Target, a DUF3168 domain-containing protein: MTATPRAVDAKEILLTWLTDQVSVPVVSTRPDNKDAPATFVRLLLTGGTGRHDRALHTTQLTIDSYAPTTAAAVELALAVDAAVHGAVAGLSPVVRVSGTSPSESPDPDTTSARATATYQITTRLLT

Starting binder, a 116-residue nanobody: EVQLVESGGGLVQAGGSLRLFCAASGFDISTFITAWLRQAPGKRREWVALIFSGGVTSYADSVKDRFTISRDNAKNTVSLQMNSLKPEDTAIYFCARGGSIEQGLWGQGTQVTVSS

Computed backbone of the complex, before any changes:
Amino acid sequence: MTATPRAVDAKEILLTWLTDQVSVPVVSTRPDNKDAPATFVRLLLTGGTGRHDRALHTTQLTIDSYAPTTAAAVELALAVDAAVHGAVAGLSPVVRVSGTSPSESPDPDTTSARATATYQITTRLLT
Amino acid sequence: EVQLVESGGGLVQAGGSLRLFCAASGFDISTFITAWLRQAPGKRREWVALIFSGGVTSYADSVKDRFTISRDNAKNTVSLQMNSLKPEDTAIYFCARGGSIEQGLWGQGTQVTVSS
């Protein structure tokens, strides 16, 4: 054992994963209001417990789903929820996902409806 | 088997119209989000339109007011009516079932070519 293992960039791998899994734009920066599509998903790194159990790292991601109506935003958020949980089987370094049910969360900076959920993403350290 | 198949593409003059179809088999298309995407040569794939299970629709700014997405539950199809076509609309058009547990279900695409 000569080098300390490094954590995976969980936001980057989840951004790529979700871009492949959902049919709408997935971004890490909210578009300008005049250029924002009516429907998109935004991914934010919002914390996490960090390294634990010698070989694991947990990252917290907050995911916003925007759509023209509240019902559509919740539907999109539930589809995103399935894709995030699917990462356990489909995205090699991910070993555990836990998260909240989507909640309605109006964005004061836009007229689109928004639903928000927060996820704890546990990954294996790089060796 | 779960499948999406696109059809209705072809060659059309600028200002013309085409209607694309996305036929679903193995699942009920009305219970999922369905999207149309397109990819022109040398460009990234871009989102065009989508329809939610409840029937709400959303469009990219570049096609708004020219394209209409709709669903026919009896035929298990989603369609894209494309009016006032421009050479910039030339691309392979794909339909996709988005946001489900079985993510990334795509058709093979249908070519649309708009001549000036």

The site comprised helical target residues at positions 20–22 and between 72 and 83, with neighbouring loops. Initially, binder Ile33, Phe52 and Ser53 converged on target Glu75, while binder Trp47, Leu50, Val56 and Ser58 met the loops. Numbering is sequential along each chain and follows no antibody scheme. All structures and effects on binding were computed rather than measured. Each mutant was compared with its parent, the best design up to that point.

The first mutant had proline in place of Gly99, a CDR3 residue that grazed target Gln21, Val22 and Ala79. The substitution was a predicted upgrade to binding and was retained. Pro99 packed against target Ala79 and formed a main-chain hydrogen bond with target Ser23. Its ring may have added nonpolar surface while steadying the loop.

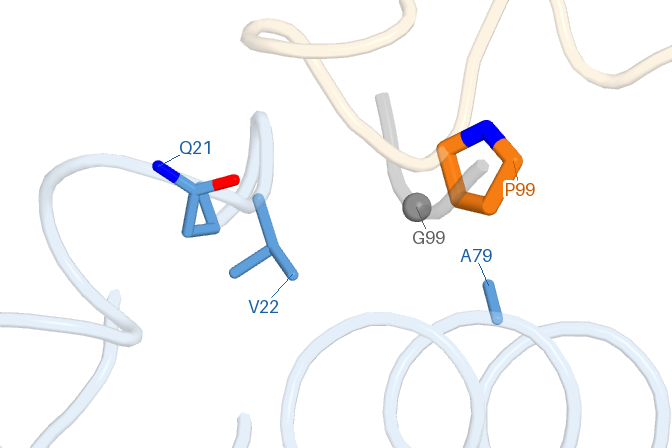
Proline (orange) in place of Gly99 (gray), with target Gln21, Val22 and Ala79 (blue). Here and below, any dashes link polar atoms that lie close in one sampled model; the text follows the consensus of the predictions, so the two can differ.

The second mutant had histidine in place of Phe52, glutamate in place of Ser58, glutamine in place of Ser100 and valine in place of Ile101. Phe52 had rested on target Ala67, Ala72 and Glu75, Ser58 had hydrogen-bonded to target Thr39, and the other two had brushed target Gln21. The complex was predicted to form far less readily, and the parent was kept. No reliable binding geometry emerged. Loss of the phenyl ring's packing was a plausible cause, but was not isolated.

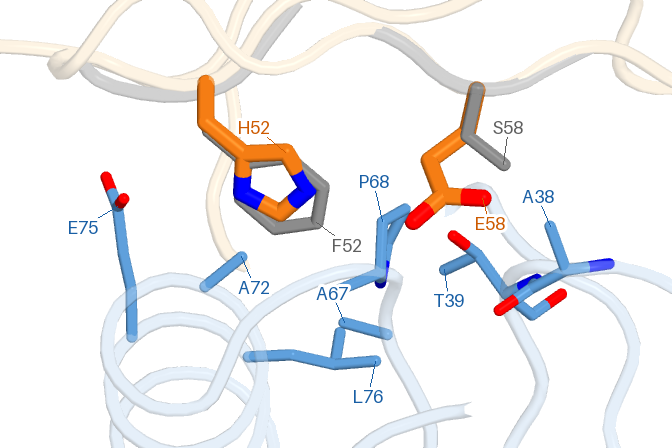
Histidine and glutamate in place of Phe52 and Ser58, overlaid on the parent's pose near target Thr39, Ala67, Ala72 and Glu75.

Asparagine in place of Pro99 was next combined with leucine in place of Ser100. The proline had engaged target Ser23 and Ala79, whereas the serine had scarcely reached target Gln21. Affinity was expected to remain about the same, and neither substitution was adopted. Asn99 contacted target Val22 and hydrogen-bonded to target Ser23, and Leu100 reached target Ala83, perhaps offsetting the loss of proline.

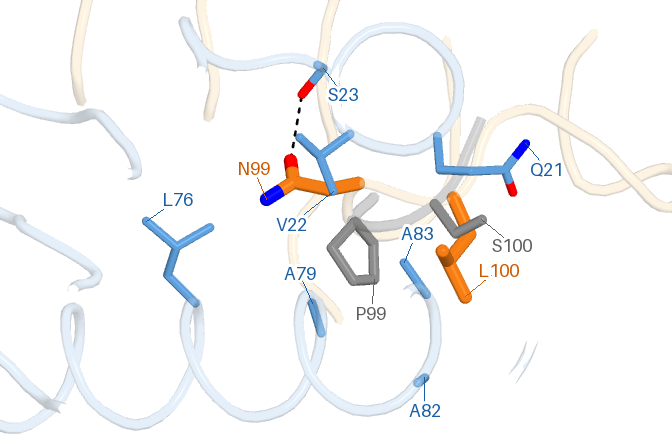
Asparagine and leucine in place of Pro99 and Ser100, with target Val22, Ser23, Ala79 and Ala83.

The fourth mutant had isoleucine in place of Thr34, which lacked steady target contact, and proline in place of Ile101, which skimmed target Gln21. Its predicted binding ranked far below the parent's, and it was discarded. The binder could not be placed with confidence. Proline might have distorted CDR3, or isoleucine might have disturbed the fold beneath CDR1.

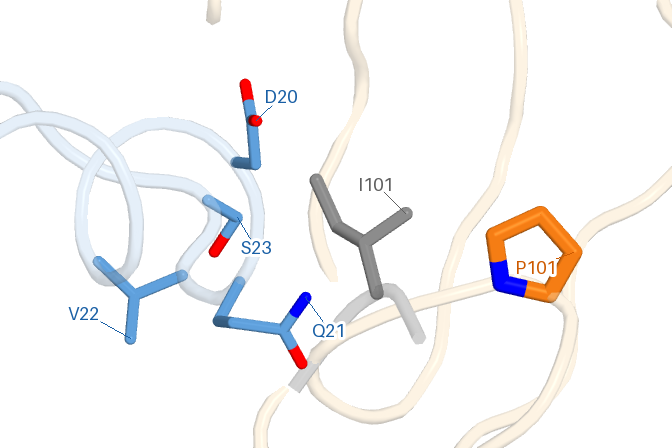
Proline in place of Ile101, overlaid on the parent's pose near target Asp20 to Ser23.

The fifth mutant had tyrosine in place of Phe32, aspartate in place of Ser58, isoleucine in place of Ser100 and arginine in place of Ile101. Ser58 had hydrogen-bonded to target Thr39, while Phe32 had only grazed target Glu75, and the CDR3 pair target Gln21. The set was a computed upgrade to binding and defined the new parent.

Asp58 hydrogen-bonded to the backbone of target Ala38 and Thr39 and to the latter's side chain. Ile100 packed against target Ala79, Val80 and Ala83, and Arg101 lay against target Gln21, sharing a main-chain hydrogen bond. Binder Trp47 gained contact with target Pro37, while Tyr32 stayed peripheral. A carboxylate probably suited the loop's amide and hydroxyl donors, although no single substitution could be credited.

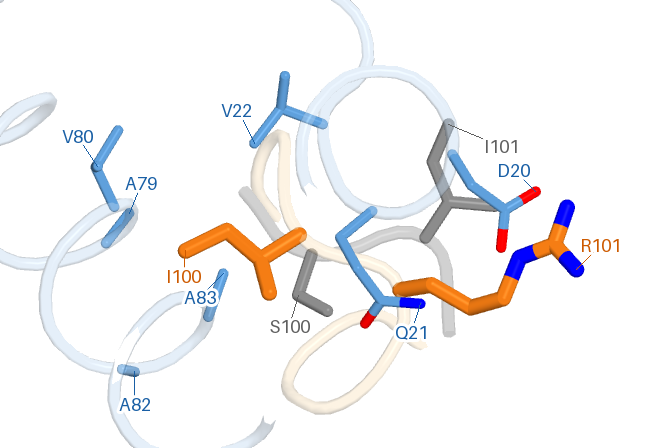
Isoleucine and arginine in place of Ser100 and Ile101, with target Gln21, Ala79, Val80 and Ala83.

Tryptophan in place of Ser53 was then paired with tyrosine in place of Ile100. The serine had hydrogen-bonded to target Glu75 through backbone and side chain, and the isoleucine had covered target Ala79, Val80 and Ala83. The complex was predicted to form far less readily, so both were dropped. No dependable arrangement was obtained. Either large ring could have crowded the helix, and tryptophan also removed the bonding hydroxyl.

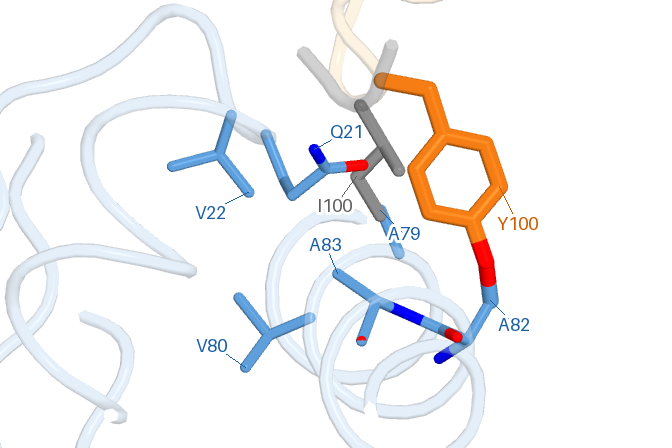
Tyrosine in place of Ile100, with target Gln21, Ala79, Val80 and Ala83.

The seventh mutant had leucine in place of Val56, a CDR2 residue lying against target Pro68 and Thr69. This was expected to lower affinity sharply and was not retained. Leu56 kept only the contact with target Pro68. The shorter, beta-branched valine may have fitted this loop better, though the contacts did not explain so large a loss.

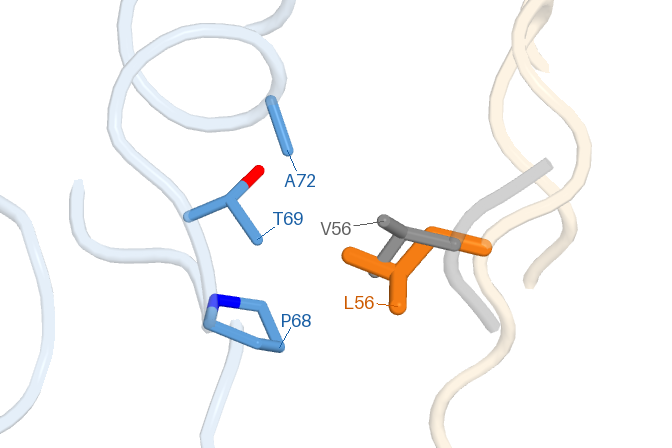
Leucine in place of Val56, with target Pro68, Thr69 and Ala72.

Histidine was next put in place of Ala35, which lightly touched target Ser23. In predicted binding, this mutant ranked far below the parent, which was kept. Its position on the target was uncertain. The imidazole ring probably needed more room than the methyl group had occupied.

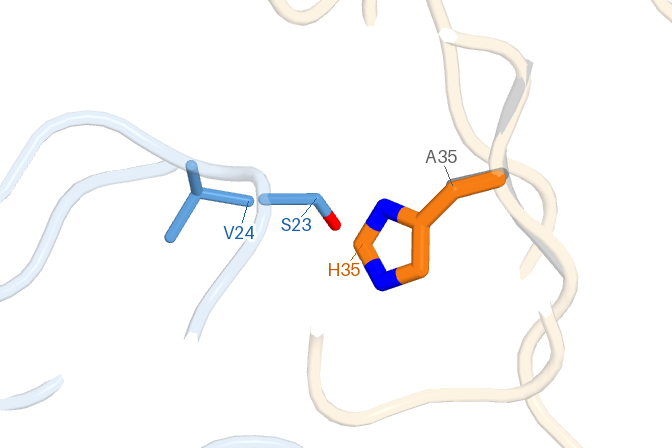
Histidine in place of Ala35, overlaid on the parent's pose near target Ser23 and Val24.

The ninth mutant had serine in place of Ile100 and glycine in place of Gln103. The isoleucine had contacted target Ala79, Val80 and Ala83, and the glutamine target Ala82. The pair was modelled as neutral for binding and was not adopted. Ser100 merely brushed target Ala82, and Gly103 made no lasting contact. Binder Leu37 and Trp47 lost packing with target Ser23, as did Arg101 with target Gln21. Pro99, however, gained target Gln21 and Ala83, suggesting that repacking could compensate for a smaller residue at 100.

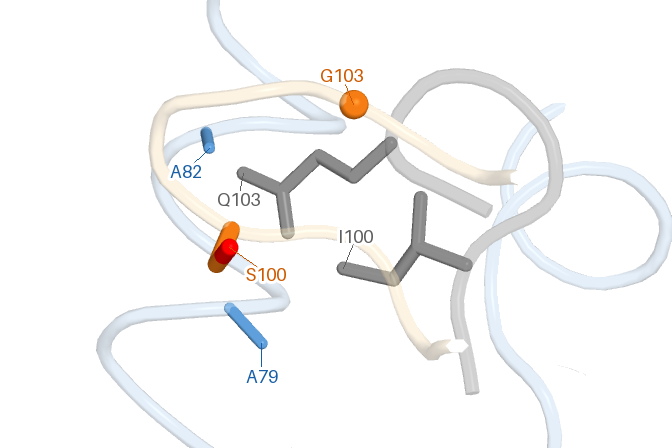
Serine and glycine in place of Ile100 and Gln103, with the parent overlaid on the new pose near target Ala79 and Ala82.

The tenth mutant had methionine in place of Ile33, a CDR1 residue resting on target Glu75. The complex was predicted to form about as readily, and isoleucine was kept. Met33 made the same contact, so either nonpolar chain apparently served beside the glutamate.

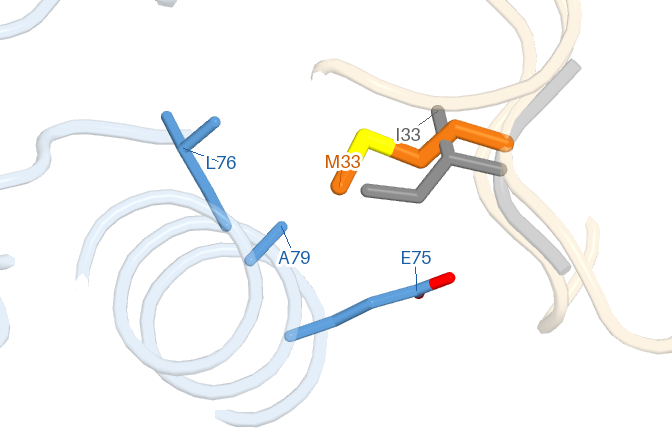
Methionine in place of Ile33, with target Glu75, Leu76 and Ala79.

Arginine in place of Ile33 was then combined with valine in place of Pro99. Ile33 had touched target Glu75, while Pro99 had contacted target Val22, Leu76 and Ala79 and bonded to the backbone of target Ser23. Affinity was expected to fall steeply, and the mutant was set aside. No trustworthy complex emerged to show whether arginine could pair with the glutamate. Its bulk, the loss of proline's constraint, or both could have been responsible.

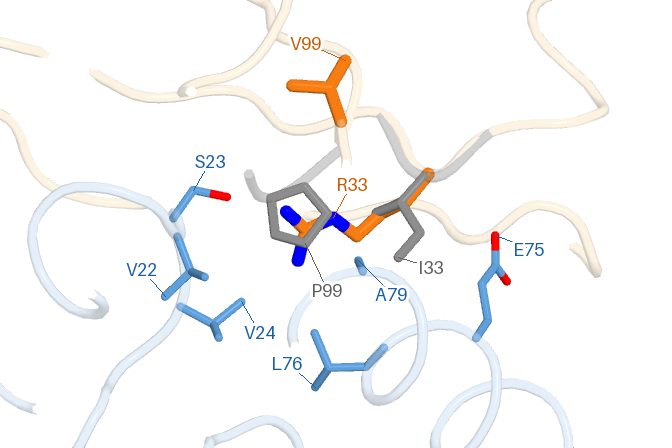
Arginine and valine in place of Ile33 and Pro99, overlaid on the parent's pose near target Ser23, Glu75, Leu76 and Ala79.

The twelfth mutant had isoleucine in place of Asp58, which hydrogen-bonded to target Ala38 and Thr39. Its computed binding ranked far below the parent's, so aspartate stayed. No binding mode could be assigned reliably. A hydrocarbon side chain cannot accept hydrogen bonds, which suggested that this loop needed a polar partner.

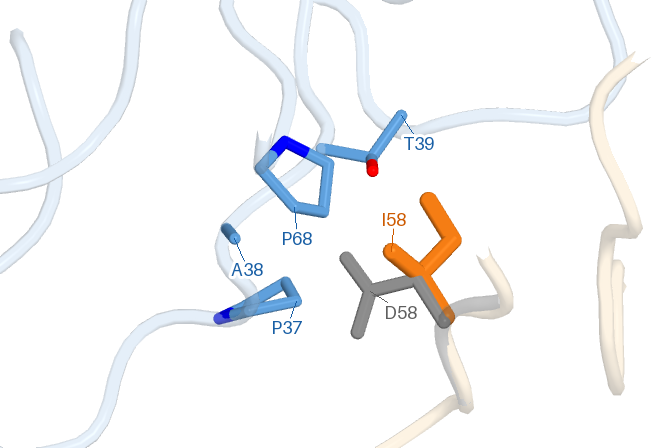
Isoleucine in place of Asp58, overlaid on the parent's pose near target Pro37, Ala38, Thr39 and Pro68.

The next mutant had asparagine in place of Thr31, which made no consistent target contact, and leucine in place of Gly98, which grazed target Ser23. The pair was a predicted upgrade to binding and was carried forward. Leu98 packed against target Val22, whereas Asn31 only skimmed target Glu75. Pro99 gained target Ala82, and the Ile100 backbone formed hydrogen bonds to target Gln21. Binder Trp47 and Arg101 lost packing with target Pro37 and Gln21, respectively. New hydrophobic contact and a reseated CDR3 plausibly explained the gain, but the substitutions were not tested separately.

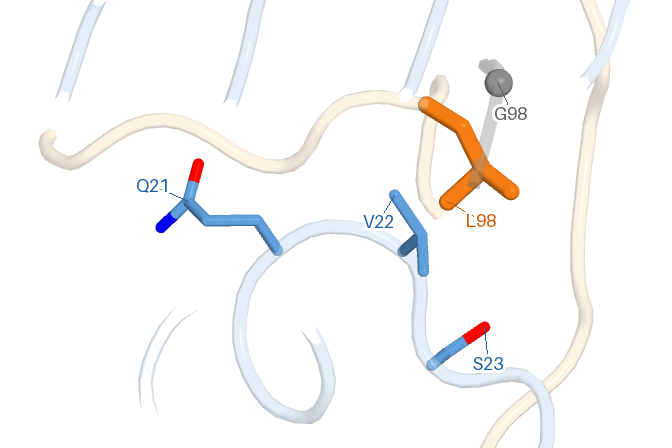
Leucine in place of Gly98, with target Gln21, Val22 and Ser23.

Methionine was then put in place of Pro99, which now sat against target Ala79 and Ala82. The complex was predicted to form less readily, and proline was retained. Met99 contacted target Gln21 and Ala83, but Ile100 lost its hydrogen bonds and packing with target Gln21. Binder Trp47 and Phe52 gained target Pro37 and Pro68, respectively, while binder Asp61 approached the like-charged target Asp35. The longer side chain may have displaced CDR3.

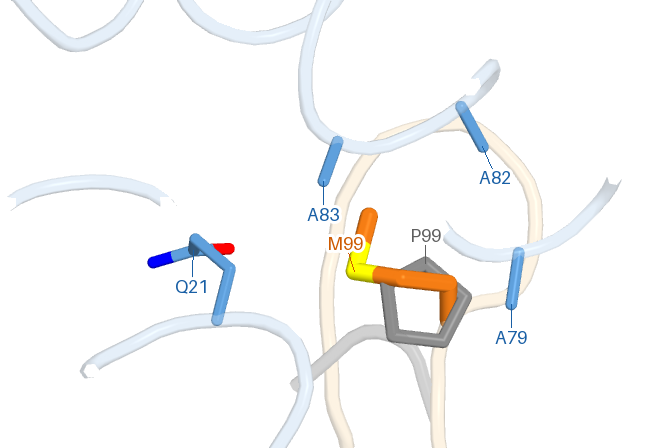
Methionine in place of Pro99, with target Gln21, Ala79, Ala82 and Ala83.

Another mutant had threonine in place of Pro99, again replacing the ring beside target Ala79 and Ala82. This was expected to lower affinity greatly and was not kept. Thr99 scarcely reached target Gln21 and Ala79, and Ile100 lost its hydrogen bonds to that glutamine. Leu98 shifted from target Val22 to Ser23, and Trp47 regained target Pro37. In this parent, proline seemed to hold its neighbours in register.

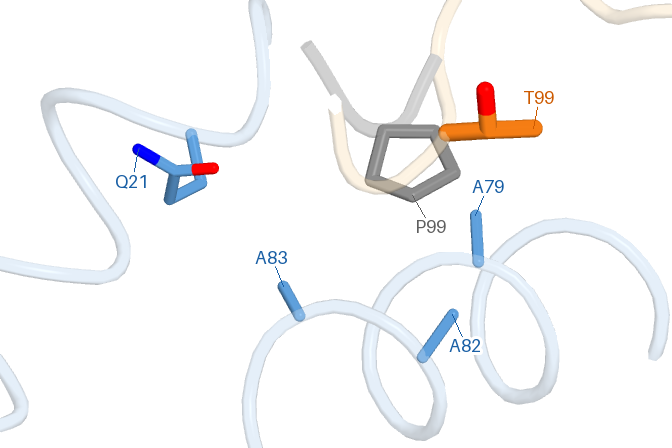
Threonine in place of Pro99, with target Gln21, Ala79, Ala82 and Ala83.

The best design overall was the thirteenth mutant: EVQLVESGGGLVQAGGSLRLFCAASGFDISNYITAWLRQAPGKRREWVALIFSGGVTDYADSVKDRFTISRDNAKNTVSLQMNSLKPEDTAIYFCARLPIREQGLWGQGTQVTVSS

It differed from the start by Asn31, Tyr32, Asp58, Leu98, Pro99, Ile100 and Arg101. Its predicted binding was far better, and its interface was modelled with confidence.

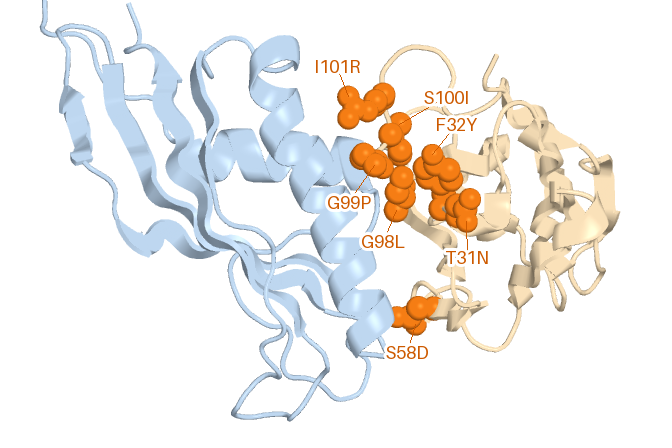
The whole final complex, with the target pale blue, the binder pale orange and side chains that differ from the start as orange spheres.

For this target, the predictions favored a binder with proline at 99 against target Ala79 and Ala82, flanked in the best design by leucine at 98 on target Val22 and a backbone at 100 bonded to target Gln21. The side chain at 100 appeared less critical. In CDR2, they favored a short hydrogen-bonding residue such as aspartate at 58 for target Thr39, and compact valine at 56 for target Pro68. Around target Glu75, the best design kept aromatic Phe52, the Ser53 hydroxyl and nonpolar Ile33, for which methionine also served. Framework Leu37 and Trp47 covered the target loop from Ser23 to Pro25.

The predictions disfavored histidine at binder position 35, leucine at 56, isoleucine at 58, and methionine or threonine at 99. Large aromatics at 53 and 100, arginine at 33, histidine at 52 and proline at 101 also warranted caution, although each was tested only alongside other substitutions.